A lone tyrosine, set among alanines and a glycine, marks the site on shikimate kinase from Flavobacteriales that this 94-residue minibinder is modelled against.

Target sequence: MNRDMHLSLIGFMGSGKTTVGQAMATRLGRPFLDIDAEVERMLGMPISQVFAELGEPAFREAEQDALSDALRPSEPIVLSTGGGTPCADGAMEWMRRKSLVVALAPPLEVLLPRLESSLDTRPMLKGKSGPALAQHVQRMMLTRAACYGQAHVTWSQGEWTEAALDDALAQVRWRLEGS

Starting binder: SEKEEIERQKKEYKKKIRALLDEIEEKIKKVKNPEYKHRSKMRLMFFRQLASLMDTFSLEVLKFALEQVKKFKETFEKTAKIVEKIDKIKEKLQ

Predicted starting complex, target first:
């Protein structure tokens, strides 16, 4: 790794990528970019509306365009990706080439309540609750395990204290500087 | 009963999944390339995390899990061969 590489956060929806990513960007003195926000800017509508009106294939195409654009410049950033971003053809290879890739993998017991509290804003989970939601999440996690497992580092914290963020920052700095 | 047969099938799928993950782990131990070994361990860790929750899986999810672990093994074995070939070429060029 070298200092010109970006920091990319991957993980399942509700894993804390945006919150942790913003904290890391501030501590590193880098710009923060959220792929979902970039897709919304590119298409002029919320993600939920993109799925409803244009469909998932159109969203995934815009997502890959946004990913390519985000990582092309040499100025290092912190990037928060969507839950499915790593699983597109070539995406993990590109991210690993341009960035230190970190997977956020909190315990399922932490993740499920977060997802239940925000179902209306998550198109992949719309209309599911209780056991049906749990089963759907399990299937999605199984499908994505091979993609997420390509990350350079995995963080399994369920709670992000200041001390946990300090430890994560030290690990990031070591990997970006010590190779 | 029907319920007893479903639970028997669940037990069989869980056993197959665990055995397959154990097989993959033993093969990963034999990988010589450090970067590929580490990546493979990370992928195995994600599958092990999900496997630790298999008592909560329906029969349908267990069947899907077995398919995903089989796919993982296939990809791992193909890539391991490619990595080994590349490493041998690099050794000859030194």
């Amino acid at each position: 790794m070298n200092r010109d590489m970006h920091l990319s956060l991957i993980g399942f929806m509700g894993s804390g990528k945006t919150t942790v990513g913003q904290a890391m960007a501030t501590r590193l003195g880098r710009p923060f970019l959220d792929i979902d926000a970039e897709v919304e800017r590119m298409l002029g509508m919320p993600i939920s509306q993109v799925f409803a009106e244009l469909g998932e294939p159109a969203f995934r195409e815009a997502e890959q365009d946004a990913l390519s654009d985000a990582l092309r410049p040499s100025e290092p950033i912190v990037l928060s990706t969507g839950g499915g971003t790593p699983c597109a053809d070539g995406a993990m290879e590109w991210m690993r080439r341009k960035s230190l890739v970190v997977a956020l993998a909190p315990p399922l017991e932490v993740l499920l309540p977060r997802l239940e509290s925000s179902l209306d804003t998550r198109p992949m989970l719309k209309g599911k609750s209780g056991p049906a939601l749990a089963q759907h999440v399990q299937r999605m996690m199984l499908t994505r395990a091979a993609c997420y497992g390509q990350a350079h580092v995995t963080w399994s914290q369920g709670e992000w204290t200041e001390a946990a963020l300090d430890d994560a920052l030290a690990q990031v700095r070591w990997r970006l500087e010590g190779s | 009963s029907e319920k007893e047969e479903i639970e028997r099938q669940k037990k069989e799928y869980k056993k197959k999944i665990r055995a397959l993950l154990d097989e993959i782990e033993e093969k990963i131990k034999k990988v010589k390339n450090p970067e590929y070994k580490h990546r493979s361990k990370m992928r195995l860790m994600f599958f092990r995390q999900l496997a630790s929750l298999m008592d909560t899986f329906s029969l349908e999810v267990l069947k899907f899990a077995l398919e995903q672990v089989k796919k993982f093994k296939e990809t791992f074995e193909k890539t391991a061969k490619i990595v080994e070939k590349i490493d041998k070429i690099k050794e000859k060029l030194q």

All structures and binding effects described here come from prediction, and none has been measured. Each round compares a binder mutation with the parent sequence, meaning the best design up to that point. The binder meets the target mainly through its second and third helices.

## Round 1: position 61

What does Val61Thr do in helix 3? It is computed to be neutral. Valine rests against target Gln135, while threonine hydrogen-bonds to it and touches target Arg139. Binder Ser58 also gains a hydrogen bond to Gln135. The new bonds may only repay the cost of taking polar groups out of water, and valine stays.

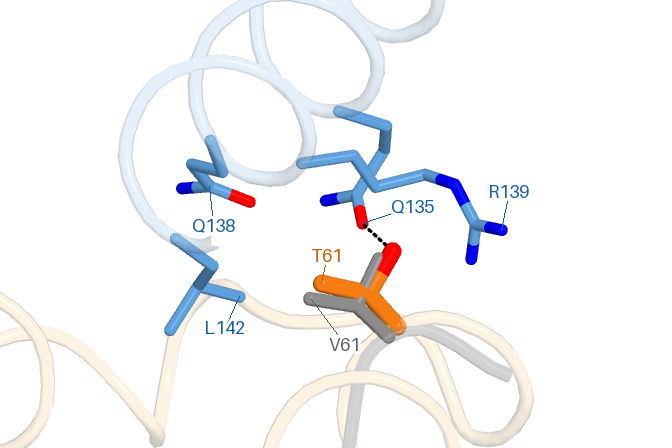
Val61Thr, with the old side chain gray, the new one orange, and target Gln135, Gln138, Arg139 and Leu142 blue. Here and below, any dashes link polar atoms that lie close in one sampled model; the discussion ignores those that don't recur across predictions.

## Round 2: position 46

How does Phe46Asp fare in helix 2? The variant is far less likely to bind, by the model. Phenylalanine lies across target Ala105, Ala145, Tyr148, Gly149 and Thr154, whereas aspartate leaves the binder without a reliable placement. Burying a charge on this largely nonpolar patch is probably costly, and the mutation is dropped.

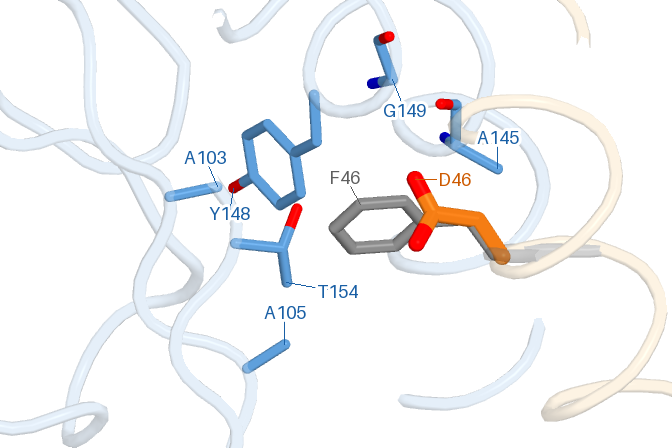
Phe46Asp, laid onto the earlier design's pose, beside target Ala105, Ala145, Tyr148 and Gly149.

## Round 3: position 61

What follows from Val61His? It is greatly inferior by the score and is set aside. Valine's contact with target Gln135 gives way to an uncertain complex. Since the similarly sized threonine is tolerated, the imidazole ring may be too bulky here.

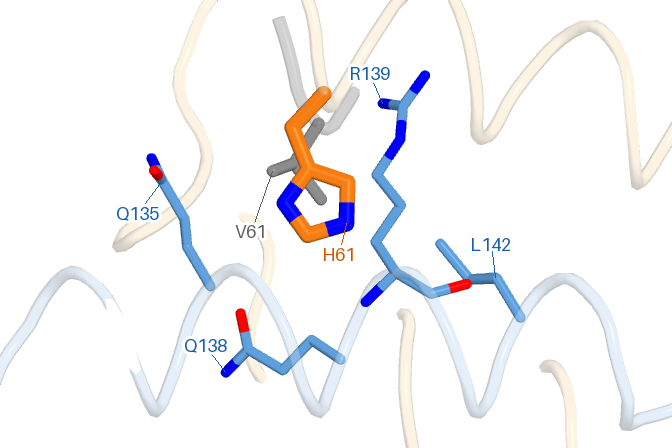
Val61His near target Gln135, Gln138, Arg139 and Leu142.

## Round 4: position 46

How does Phe46Gln compare with the parent sequence? It is computed to be unfavorable. An amide replaces the ring beside target Tyr148, and no dependable docking emerges. Even an uncharged polar group seems poorly suited to this patch, so phenylalanine remains.

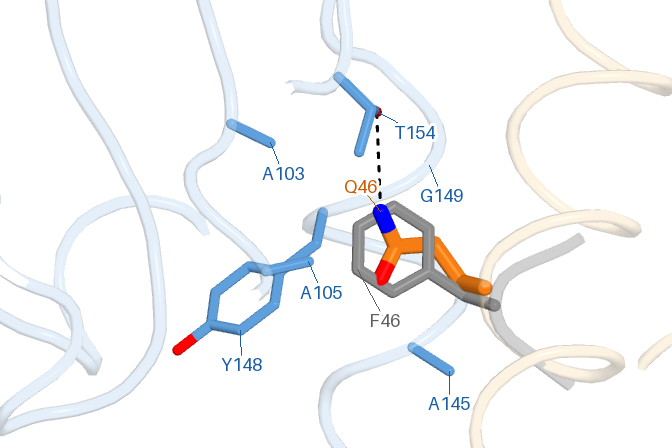
Phe46Gln with target Ala105, Ala145, Tyr148 and Gly149.

## Round 5: position 46

And Phe46Leu? The two designs are about level by the score. Leucine keeps contact with target Ala145 and Tyr148 but gives up Ala105, Gly149 and Thr154. This suggests that a sizeable hydrophobic group matters more than aromaticity. The parent sequence is unchanged.

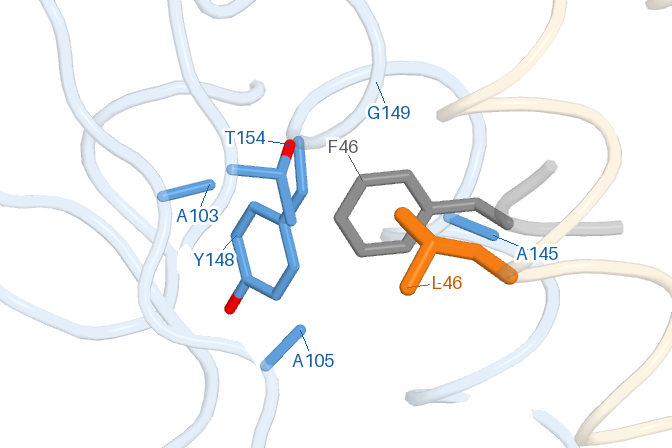
Phe46Leu facing target Ala145, Tyr148, Gly149 and Thr154.

## Round 6: position 42

What happens with Met42Gln in helix 2? The variant is more likely to bind, by the model, and becomes the parent sequence. Methionine simply leans on target Gly149 and Thr154. Glutamine still touches Gly149, and it hydrogen-bonds to the target backbone at Gly149, Ala151 and Thr154, as well as to the Thr154 side chain. Binder Arg43 also comes against target Ala146. An amide both donates and accepts hydrogen bonds, which probably suits this accessible stretch of backbone.

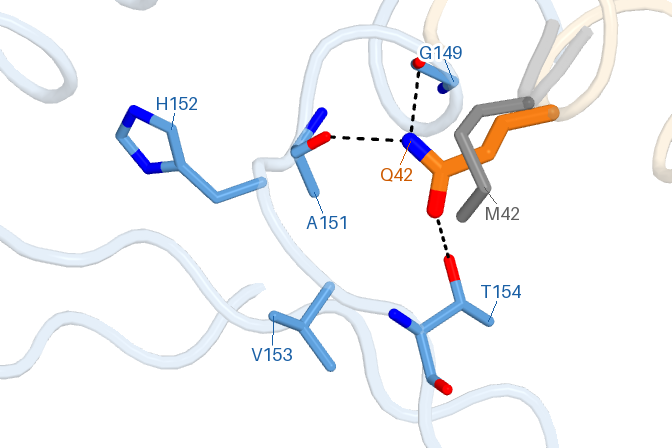
Met42Gln beside target Gly149, Ala151, His152, Val153 and Thr154.

## Round 7: position 39

Where does Arg39Pro leave the design? It is about as likely to bind as before, by the model. This helix 2 arginine touches target Gln150 but sits near the like charge of target Arg96. Proline only grazes Arg96 and Gly149. Relief from repulsion may be offset by lost packing or helix strain, and arginine is retained.

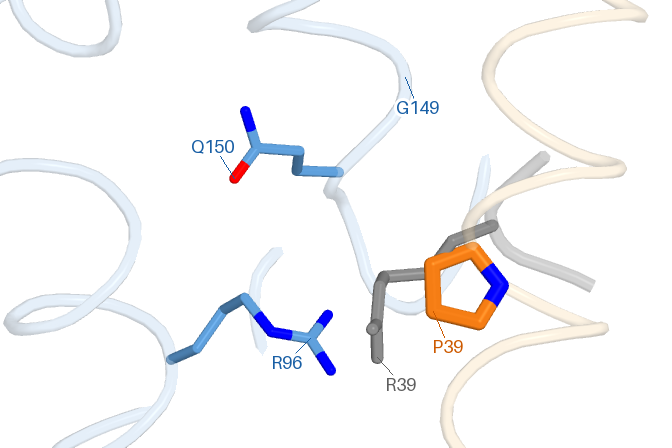
Arg39Pro near target Arg96, Gly149 and Gln150.

## Round 8: position 35

What is the effect of Glu35Tyr in helix 2? It is computed to be strongly unfavorable and is discarded. Glutamate makes only slight contact with target Arg96, and tyrosine finds no lasting partner. Binder Gln42 loses its bonds to the backbone of target Ala151 and Thr154, and binder Arg43 parts from target Ala146. Losing a negative charge near Arg96 may shift the helix, though so faint a contact hardly explains so large an effect.

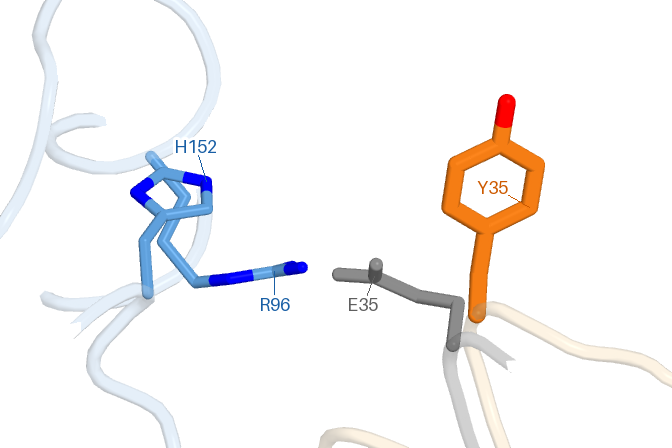
Glu35Tyr with target Arg96 and His152.

## Round 9: position 64

How does Phe64Gly turn out in helix 3? By the score, it is far inferior. The ring covers target Arg139 and Leu142, and without it the binder cannot be placed with confidence. Glycine removes that packing and may also loosen the helix. Phenylalanine stays.

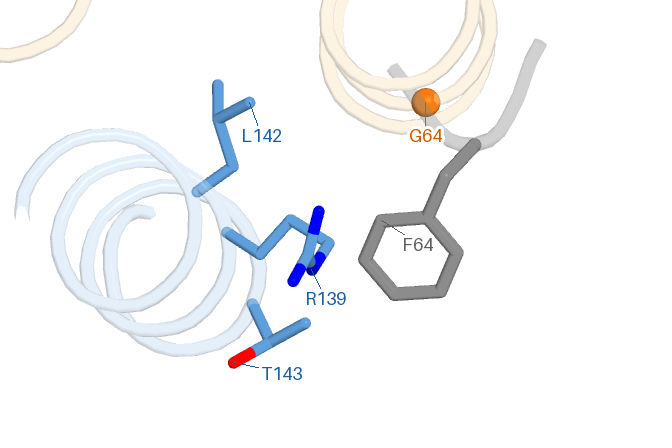
Phe64Gly opposite target Arg139, Leu142 and Thr143.

## Round 10: position 57

What about Phe57Asp, in the loop between helices 2 and 3? Binding is much less likely, by the model, and the mutation is rejected. Phenylalanine lies against target Gln138, while the aspartate variant has no trustworthy arrangement. A short carboxylate presumably cannot replace the ring's broad surface.

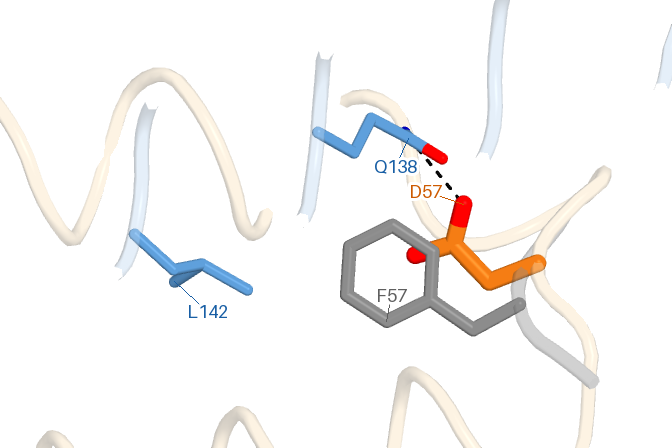
Phe57Asp beside target Gln138 and Leu142.

## Round 11: position 45

What comes of Met45Phe in helix 2? It is superior by the score and joins Gln42 in the parent sequence. Both side chains rest on target Thr154, but binder Gln49 now hydrogen-bonds to the backbone of target Pro106. The stiffer, flatter ring may seat this part of the helix more snugly.

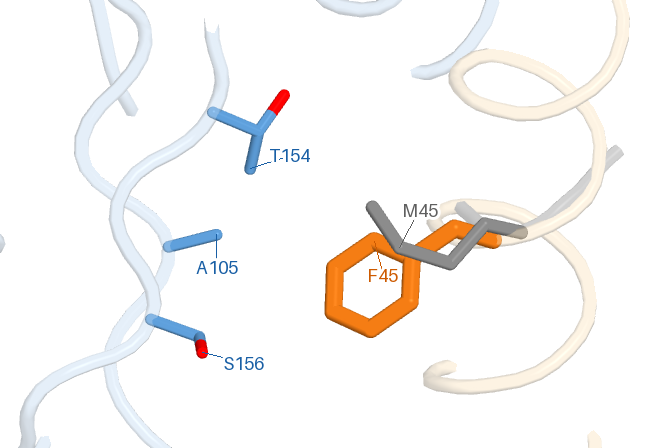
Met45Phe near target Ala105, Thr154 and Ser156.

## Round 12: position 47

How does the design respond to Phe47Tyr in helix 2? The computed effect is negligible. Either ring sits on target Ala145, and the added hydroxyl appears to find no partner on the target. Phenylalanine is kept.

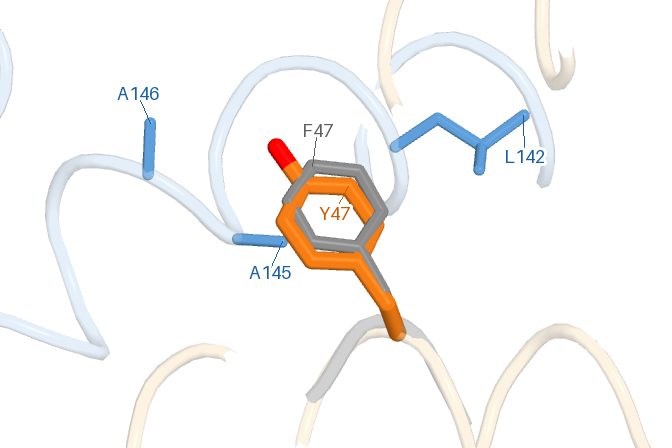
Phe47Tyr with target Leu142, Ala145 and Ala146.

## Round 13: position 43

What does Arg43Gln bring to helix 2? It is computed to be favorable and is carried forward. Like arginine, glutamine hydrogen-bonds to the backbone of target Ala146 and touches Gly149. It also nestles against Ala146, as binder Phe47 now does. A shorter, neutral side chain probably fits more closely against these small residues.

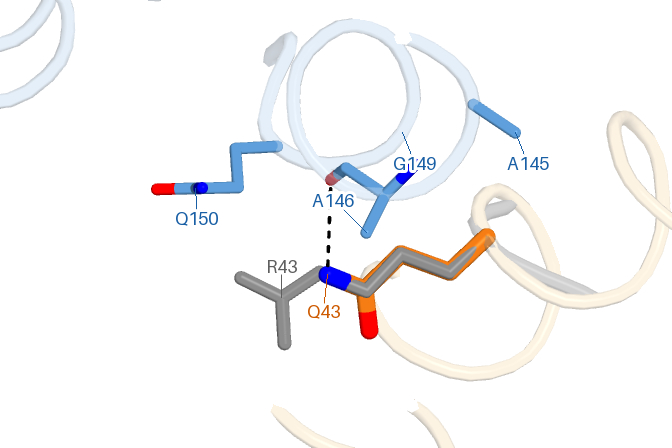
Arg43Gln facing target Ala145, Ala146, Gly149 and Gln150.

## Round 14: position 46

Where does Phe46Val rank? It is inferior by the score and is not adopted. Valine reaches target Ala145 and Gly149 but misses the ring's other partners, Ala103, Ala105, Tyr148 and Thr154. Binder His38 loses its bond to the backbone of target His152, and binder Gln42 loses its hold on Gly149, although binder Gln43 picks up target Gln150. Given that leucine is tolerated in an earlier parent sequence, valine is probably too short.

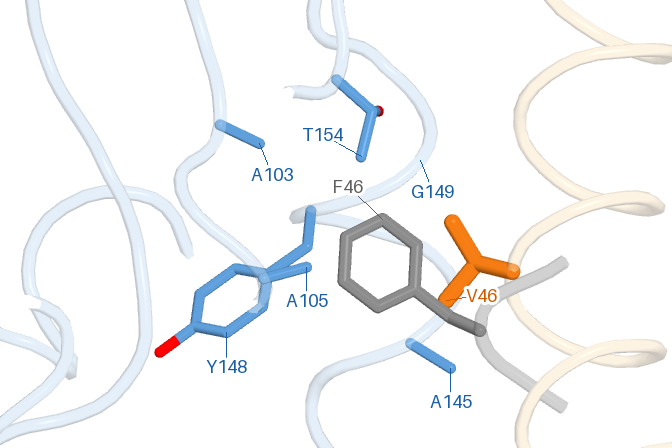
Phe46Val among target Ala103, Ala105, Ala145, Tyr148, Gly149 and Thr154.

## Round 15: position 60

How does Glu60Asp play out in helix 3? The likelihood of binding is essentially unchanged, by the model. Glutamate forms a salt bridge with target Arg139 in the starting design but only brushes it in the parent sequence, and aspartate brushes it too. Side-chain length seems to matter little, and glutamate remains.

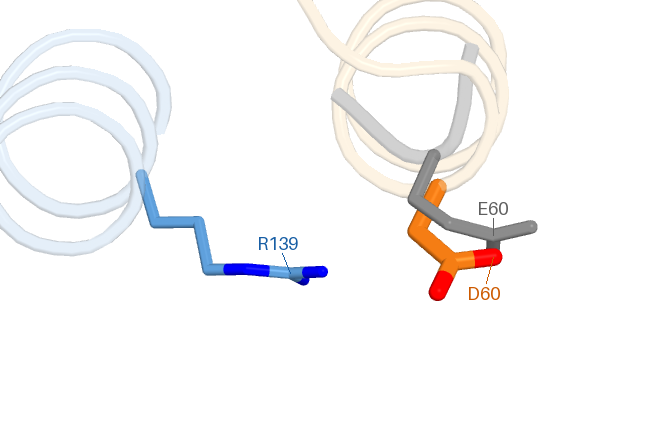
Glu60Asp beside target Arg139.

## Round 16: position 64

What results from Phe64Tyr? It is comparable by the score, so the parent sequence stands. Tyrosine preserves the packing against target Arg139 and Leu142 and adds a hydrogen bond to target Thr143. The ring, which glycine lacks, appears to be the part that counts.

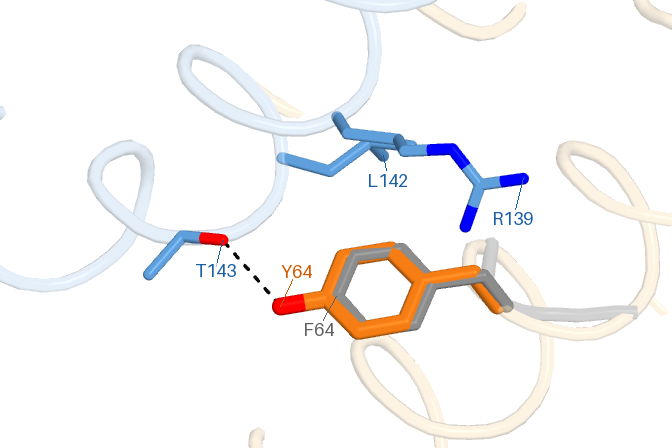
Phe64Tyr near target Arg139, Leu142 and Thr143.

## What the target favors

The best design carries Met42Gln+Arg43Gln+Met45Phe. It is far superior to the start by the score, and its interface is predicted with confidence.

Final binder: SEKEEIERQKKEYKKKIRALLDEIEEKIKKVKNPEYKHRSKQQLFFFRQLASLMDTFSLEVLKFALEQVKKFKETFEKTAKIVEKIDKIKEKLQ

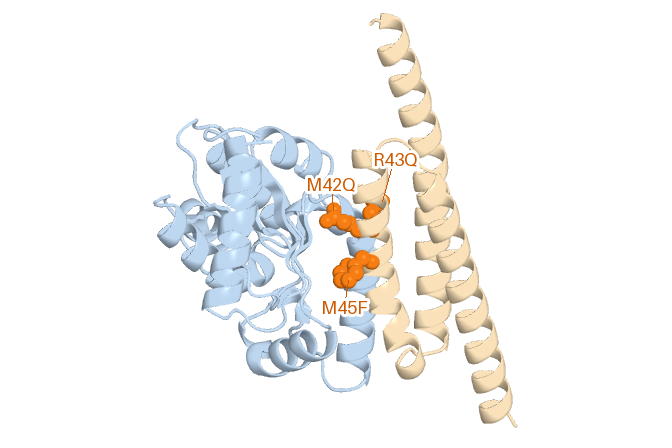
The whole final complex, with the target pale blue, the binder pale orange, and the Met42Gln+Arg43Gln+Met45Phe side chains as orange spheres.

The predictions favor a large hydrophobic residue at binder position 46, phenylalanine or leucine, that reaches target Ala145 and Tyr148. Around it, they favor glutamines at 42 and 43 to hydrogen-bond with the target backbone, and phenylalanine at 45 against target Thr154. Further along the binder, they prefer phenylalanine at 57 against target Gln138, a compact valine or threonine at 61, and an aromatic ring at 64 over target Arg139 and Leu142.

They disfavor polar or short side chains at 46, aspartate at 57, histidine at 61, glycine at 64, and tyrosine in place of Glu35, which forms a salt bridge with target Arg96 in the final model. The mutations tried at 39, 47 and 60 make little computed difference, as do the extra hydrogen bonds from 61 and 64.